# Fitting a nanobody to an archaeal DUF4406 protein

How can a binder grip a surface where acidic and basic side chains lie close together, mixed with aromatic rings and exposed backbone? A charge that attracts one residue may repel its neighbor, and polar groups removed from water need new partners. This is the problem posed by a site on a DUF4406 domain-containing protein from Archaea.

Target sequence: MKSVFLAGSRKFFDDIEKSVLVLKNNNINVATAGKWDNTQEDSLESEKSALLRAFKEIDRSDIVYIYAVEGHIGKTVAMEIAYAYARKKELIALHEIEDFSAQALISKVIDISELVEYCK

Starting nanobody (VHH): QVQLVESGGGLVQAGGSLRLSCAASGRLSDVYATGWFRQAPGKEREFVAVVYSRSGITDYAHSVKGRFTISRDNAKNTVYLQMNSLKPEDTAVYYCAVRVATDDDGSITYWGQGTQVTVSS

A model of the two together, with the target as the first chain:
């Protein structure tokens, strides 16, 4: 069974958490950067640490799934897409991504229920 | 900018209860999470509880599950921490924090100044 790193803007946090439950309920291993893991003031060091943790979770995953509601991503997700592509991970998105360069690295556009079937 | 004001701290005997309040003001539209954290003398700041703004999902540190309850009053833009069955180990400065979603997939964290909770045996 394939494992998933679920990425997306914090603007979609609640929808992402619902999707995590759907994947877990179907016995799919899923990781996110959703954990509140910073107990200190925001800093460049804490931001770097969070990004490197995301990269480590990407390395452990078979699929990186981009929760791009109406195609929206920001700069951090774009960096994660680039990293995942360089690490030869399968990149799949909820919706076609507005940023043309990021979309060029996406192999499939499918919703969460289709992703569940794909991971079986 | 978001401003946070904690209140409700104090001295209480073991087994007692306190309710902490975190009143938020400023630009609140993209706040997606409000949390409580604590720092005991000589220790690192640690997670206590979180509530997520739209879903209302909550989560707790293992050490406080069943004793502490986080809740939100949307009309007052205030988040509460009800602390029951207090233990001396709960003695700490308690901080409220919020996370605000950004357009670049991250968040900005705003912290309160903290309120002291002291639990005597």
């Amino acid at each position: 069974m394939k494992s998933v790193f679920l990425a997306g803007s914090r603007k979609f946090f609640d929808d992402i958490e619902k999707s995590v439950l759907v994947l877990k309920n179907n016995n799919i291993n899923v990781a996110t950067a959703g954990k509140w893991d910073n107990t200190q003031e925001d800093s460049l060091e804490s931001e770097k640490s969070a990004l490197l943790r995301a990269f480590k979770e990407i390395d452990r995953s078979d699929i990186v799934y981009i929760y791009a509601v109406e195609g929206h991503i920001g700069k951090t997700v774009a960096m994660e897409i680039a990293y995942a592509y360089a690490r030869k991970k399968e990149l799949i998105a909820l919706h076609e991504i507005e940023d043309f360069s990021a979309q060029a690295l996406i192999s499939k556009v499918i919703d969460i229920s289709e992703l569940v079937e794909y991971c079986k | 900018q978001v401003q946070l004001v904690e209140s409700g701290g104090g001295l209480v005997q073991a087994g007692g209860s306190l309710r902490l309040s975190c009143a938020a003001s400023g630009r609140l539209s993209d706040v997606y999470a409000t949390g409580w954290f604590r720092q005991a003398p000589g220790k690192e700041r640690e997670f206590v509880a979180v509530v997520y703004s739209r879903s209302g999902i909550t989560d707790y540190a293992h050490s406080v599950k069943g004793r502490f309850t986080i809740s939100r009053d949307n009309a007052k833009n205030t988040v509460y921490l009800q602390m029951n069955s207090l233990k001396p180990e709960d003695t700490a400065v308690y901080y409220c924090a919020v996370r605000v979603a950004t357009d670049d997939d991250g968040s900005i964290t705003y912290w309160g100044q903290g309120t002291q909770v002291t639990v005597s045996s």

Every structure and effect on binding described here comes from computation, not experiment. Numbering is sequential along each chain and follows no antibody scheme. All mutations are in the nanobody, and each mutant is compared with the parent sequence, the best design up to that point.

## 1. Positions 32, 34 and 55

A mutant changes tyrosine 32 to valine, threonine 34 to alanine and serine 55 to glycine. Compare it with the parent sequence: which should bind more tightly?

Prediction: The parent sequence, by far. Its CDR1 residue Tyr32 rests against target Arg10 and Phe13, Thr34 grazes target Trp36, and Ser55 in CDR2 hydrogen-bonds to target Asp14. The mutant cannot be placed reliably on the target, and no single mutation can be blamed.

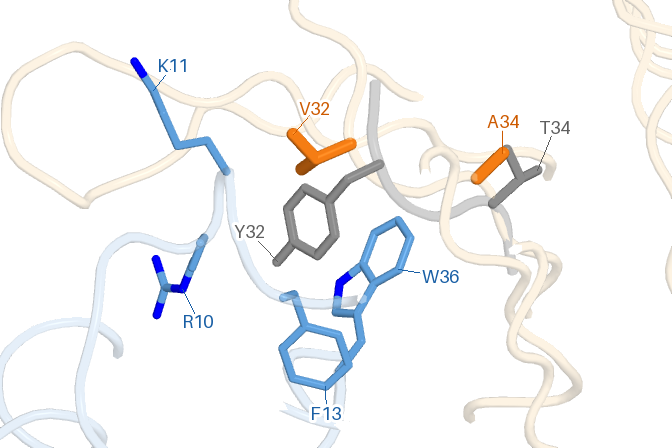
Tyrosine 32 to valine and threonine 34 to alanine, with old side chains gray, new ones orange, and target Arg10, Lys11, Phe13 and Trp36 blue. These views use one predicted model apiece and draw its polar contacts as dashes; the discussion ignores those that don't recur across predictions.

## 2. Position 104

Judge aspartate 104 to glutamate: does predicted binding drop?

Prediction: Yes, it drops. This CDR3 residue keeps its hydrogen bonds with target Lys75 and Thr76 but loses its salt bridge to Lys75. The extra methylene may leave the same charge less well placed.

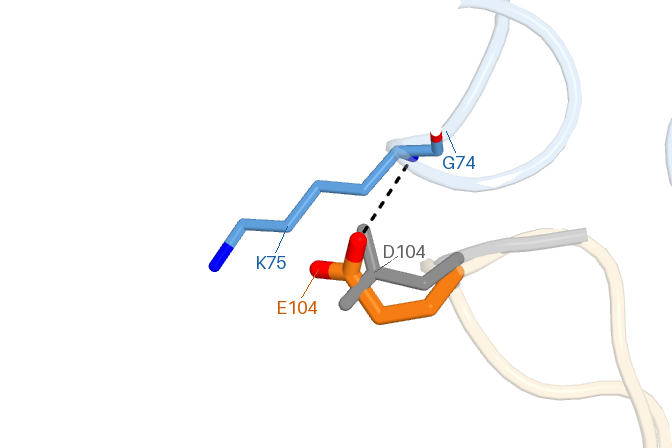
Aspartate 104 to glutamate, beside target Gly74 and Lys75.

## 3. Position 99

Would changing arginine 99 to lysine weaken modelled binding?

Prediction: No, it would strengthen it, and this mutant becomes the parent sequence. In CDR3, Arg99 lies against target Trp36 but also near the positive target Arg10. Lysine keeps the Trp36 contact, avoids that close approach and hydrogen-bonds to target Asn38, while binder Asp105 gains a backbone hydrogen bond with Arg10. Reduced repulsion and the added bonds plausibly both help.

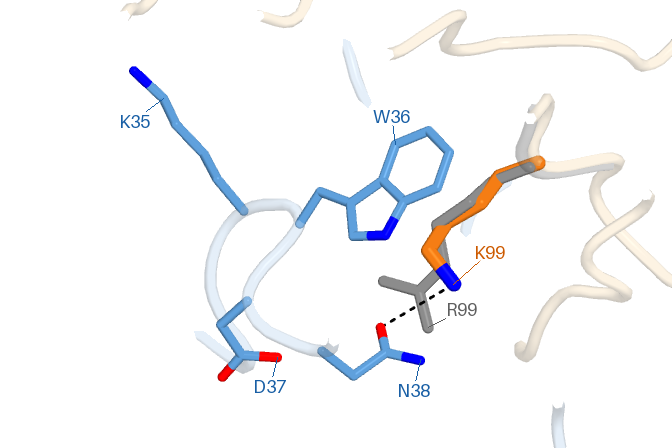
Arginine 99 to lysine, with target Lys35, Trp36, Asp37 and Asn38.

## 4. Position 55

Might the serine 55 to aspartate mutant be expected to bind more poorly?

Prediction: Yes, poorer binding is expected. The backbone of Ser55 hydrogen-bonds to target Asp14, whereas Asp55 loses that bond and brings a negative charge close by. Uncompensated repulsion is a likely cost. Other contacts disappear too, including the bond from binder Lys99 to target Asn38.

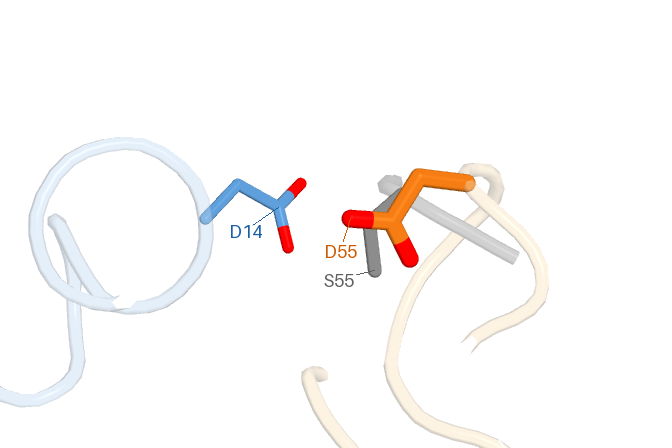
Serine 55 to aspartate, beside target Asp14.

## 5. Position 97

Is computed binding diminished by changing alanine 97 to glycine?

Prediction: Yes, it is diminished. At the base of CDR3, Ala97 sits against target Trp36, which glycine hardly reaches. Framework Trp111 trades its contacts with target Thr39 and Gln40 for one with Trp36, apparently without making up for the missing methyl group.

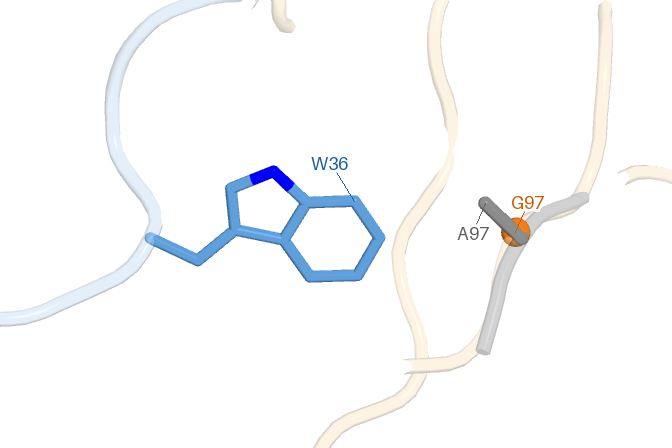
Alanine 97 to glycine, beside target Trp36.

## 6. Positions 52, 55 and 104

Briefly, what do tyrosine 52 to serine, serine 55 to aspartate and aspartate 104 to glutamate together do to predicted binding?

Prediction: They improve it, and all three are carried forward. In CDR2, Ser52 retains contact with target Phe13 and adds a hydrogen bond to target Asp14. Asp55 again lies near Asp14, but now forms a salt bridge with target Lys18, while binder Arg54 pairs with target Asp15. Glu104 loses the salt bridge to target Lys75 and gains a backbone hydrogen bond with target Thr76.

Two of these mutations are unfavorable alone, so context matters. The smaller residue at 52 may let CDR2 settle differently, but that mutation is not tested by itself.

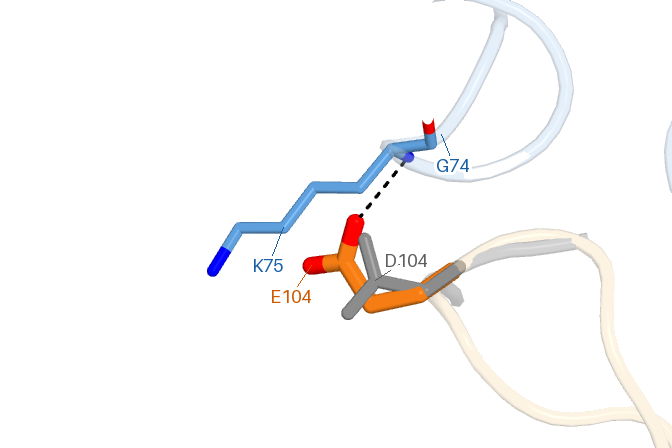
Aspartate 104 to glutamate, with target Gly74 and Lys75.

## 7. Positions 59, 103 and 107

Compare the parent sequence with a mutant changing aspartate 59 to phenylalanine, aspartate 103 to glutamate and serine 107 to arginine: which should bind more tightly?

Prediction: The parent sequence, by a wide margin. Its Asp59 contacts target Lys35, Asp103 forms a salt bridge with target Lys11, and Ser107 skims target Arg10, Asp42 and Glu47. Each replacement is larger, so crowding is possible, but the mutant has no dependable modelled position and the cause remains open.

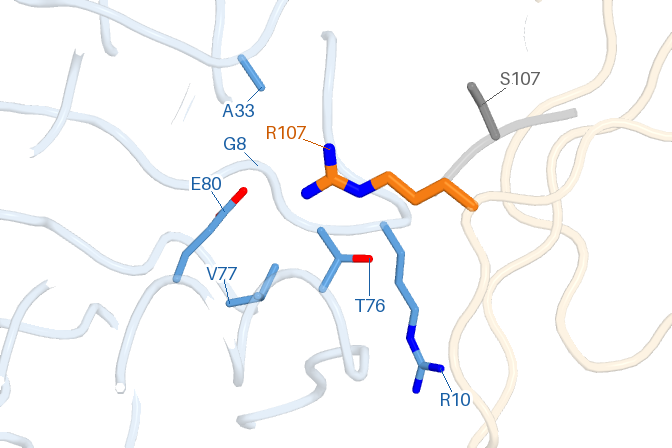
Serine 107 to arginine, with target residues including Arg10, Thr76, Val77 and Glu80.

## 8. Position 57

Judge isoleucine 57 to valine: does modelled binding drop?

Prediction: Yes, it drops. Ile57 in CDR2 leans on target Asp14, while the shorter valine only brushes target Asp14 and Lys35. Close packing seems to count even against a charged residue.

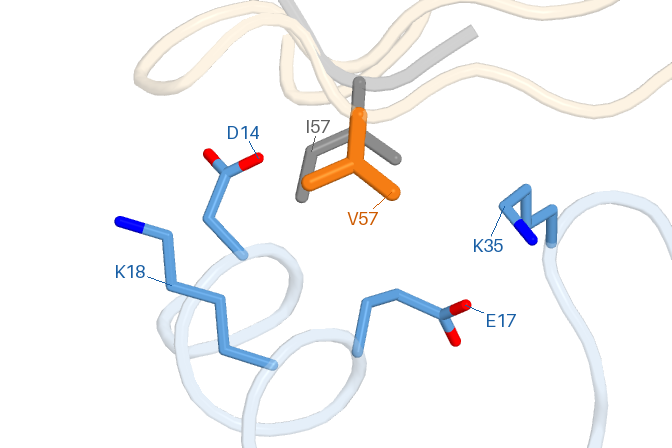
Isoleucine 57 to valine, with target Asp14, Glu17, Lys18 and Lys35.

## 9. Positions 59, 105 and 109

Would changing aspartate 59 to glutamine, aspartate 105 to glutamine and threonine 109 to arginine weaken predicted binding?

Prediction: Yes, greatly, and no reliable complex emerges. In the parent sequence, Asp105 in CDR3 hydrogen-bonds to the target backbone from Gly74 through Val77. A helix begins there, and the exposed amide groups of a first helical turn generally suit a carboxylate. Losing that charge could be costly, but the mutant also alters the partners of target Lys35 and Asp42, so the effects cannot be separated.

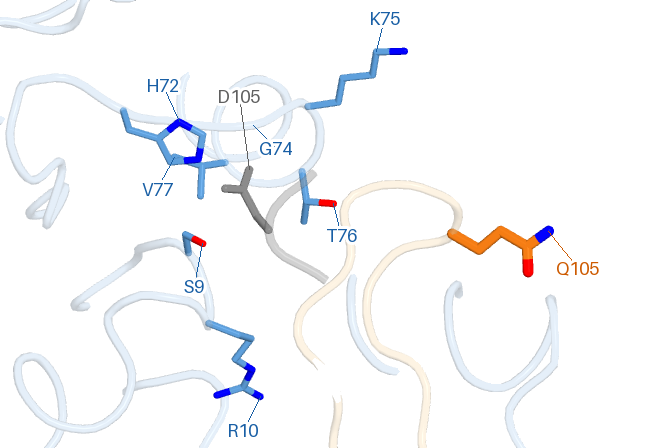
Aspartate 105 to glutamine, with the mutant laid onto the earlier design's pose near target Ser9, Arg10 and Gly74 through Val77.

## 10. Position 52

Might the serine 52 to glycine mutant be expected to bind more poorly?

Prediction: Yes, far poorer binding is expected. Ser52 touches target Phe13 and hydrogen-bonds to target Asp14. Glycine removes the side chain and may loosen CDR2, although the mutant's placement is too uncertain to confirm this.

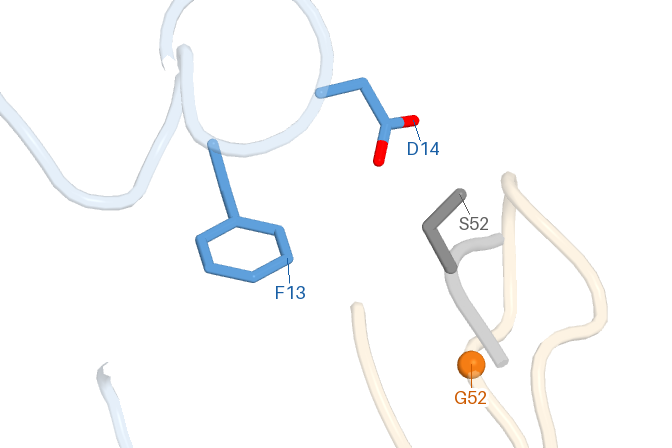
Serine 52 to glycine, beside target Phe13 and Asp14.

## 11. Position 109

Is computed binding diminished by changing threonine 109 to glutamate?

Prediction: Yes, sharply. Thr109 in CDR3 hydrogen-bonds to target Asp42. With glutamate the nanobody shifts, and residue 109 bonds instead to the target backbone from Asp37 through Thr39. Binder Glu109, Asp55 and Asp59 all approach acidic target residues, and framework Phe37 and Arg45 lose contact with target Thr39. These costs probably outweigh the new bonds.

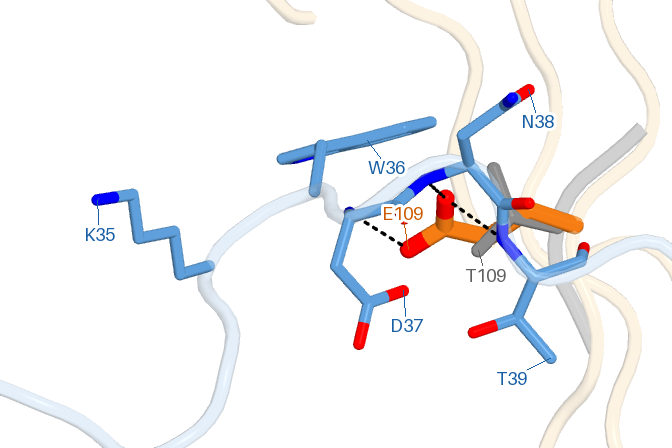
Threonine 109 to glutamate, with the old binder laid onto the new pose near target Lys35 through Thr39.

## 12. Position 33

Briefly, what does alanine 33 to valine do to predicted binding?

Prediction: It improves it, and Val33 joins the parent sequence. Alanine at this CDR1 position contacts only target Trp36, whereas valine reaches target Phe13 as well. Binder Thr109 also gains contact with Trp36. The branched nonpolar side chain probably fills space between the aromatic rings.

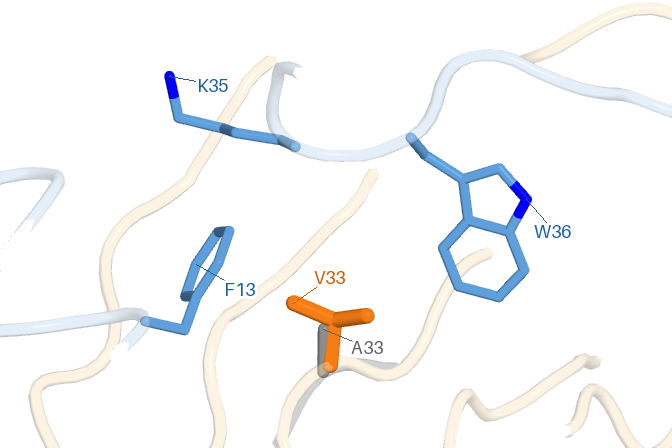
Alanine 33 to valine, with target Phe13, Lys35 and Trp36.

## 13. Position 55

Compare the aspartate 55 to tyrosine mutant with the parent sequence: which should bind more tightly?

Prediction: The parent sequence. Tyrosine lies against target Asp14 and Lys18 and hydrogen-bonds to target Asp15, but gives up the salt bridge to Lys18. Binder Ile57 also loses contact with Asp14. Together with mutants 4 and 6, this suggests that aspartate is useful here when it can pair with Lys18.

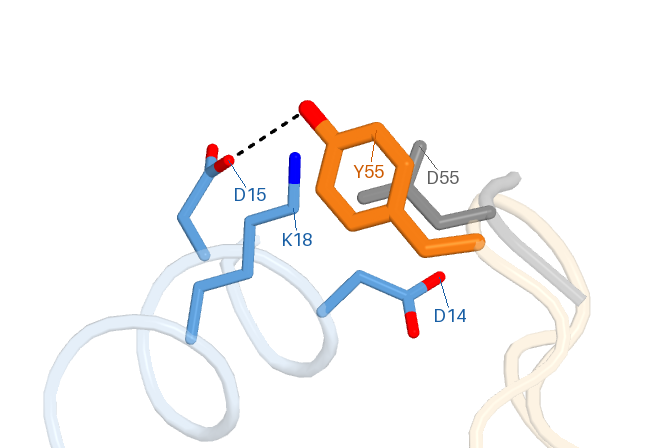
Aspartate 55 to tyrosine, with target Asp14, Asp15 and Lys18.

## 14. Positions 33, 55 and 104

Judge valine 33 to alanine, aspartate 55 to serine and glutamate 104 to serine together: does modelled binding drop?

Prediction: Yes, steeply. Residue 33 no longer reaches target Phe13, residue 55 exchanges target Asp14 and Lys18 for Glu17, and residue 104 lets go of target Lys75. Binder Ser52 also leaves Phe13 and Asp14. With losses in every CDR, the share of each mutation is unclear.

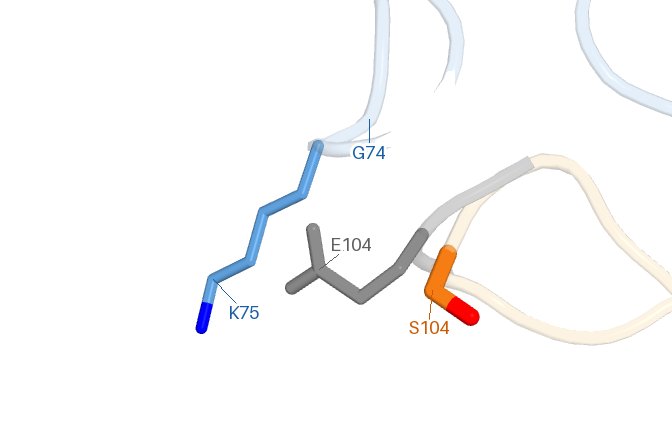
Glutamate 104 to serine, beside target Gly74 and Lys75.

## 15. Position 104

Would changing glutamate 104 to lysine weaken predicted binding?

Prediction: Yes, greatly. Glu104 lies along target Lys75 and hydrogen-bonds to its backbone and to target Thr76. Lysine makes only glancing contact with target Gly74 and Lys75, and neighboring binder Asp105 loses its hold on Thr76. A positive charge is probably repelled by both Lys75 and the start of the helix.

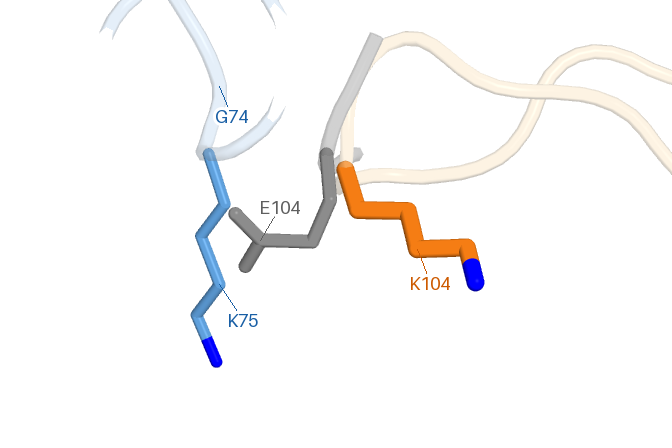
Glutamate 104 to lysine, beside target Gly74 and Lys75.

## What this target wants from a binder

The best design overall is mutant 12: QVQLVESGGGLVQAGGSLRLSCAASGRLSDVYVTGWFRQAPGKEREFVAVVSSRDGITDYAHSVKGRFTISRDNAKNTVYLQMNSLKPEDTAVYYCAVKVATDEDGSITYWGQGTQVTVSS

It carries alanine 33 to valine, tyrosine 52 to serine, serine 55 to aspartate, arginine 99 to lysine and aspartate 104 to glutamate. Its interface is modelled with confidence, and it is predicted to bind far better than the starting nanobody.

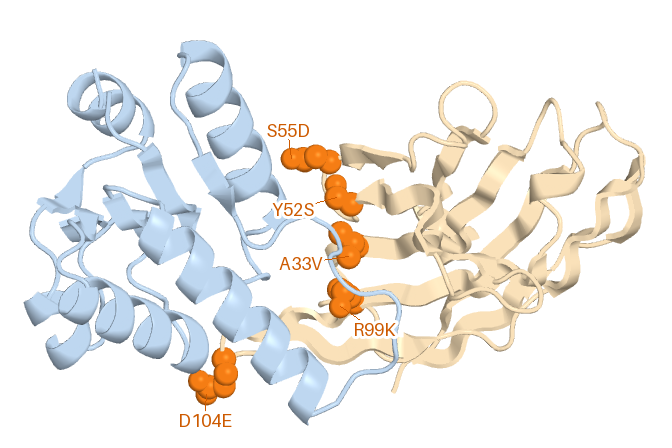
The whole final complex, with the target pale blue, the binder pale orange and side chains that differ from the start as orange spheres.

Around target Phe13 and Trp36, the predictions favor compact nonpolar side chains at binder positions 33 and 97, valine and alanine respectively, with lysine preferred to arginine at 99. Along the target helix bearing Asp14 and Lys18, they favor a CDR2 that combines small polar Ser52, closely packed Ile57 and an Asp55 able to reach a positive partner.

At the target helix beginning with Lys75, the predictions favor an acidic CDR3 tip, with aspartate or glutamate at 104 depending on context. Binder Asp105 appears to anchor this tip, although it is never mutated alone. Near target Asp42, they favor neutral, hydrogen-bonding Thr109 on the binder.

The binder changes predicted to be worth avoiding are glycine at 52 or 97, a shortened side chain at 57, lysine at 104, glutamate at 109, and tyrosine or an unpaired negative charge at 55.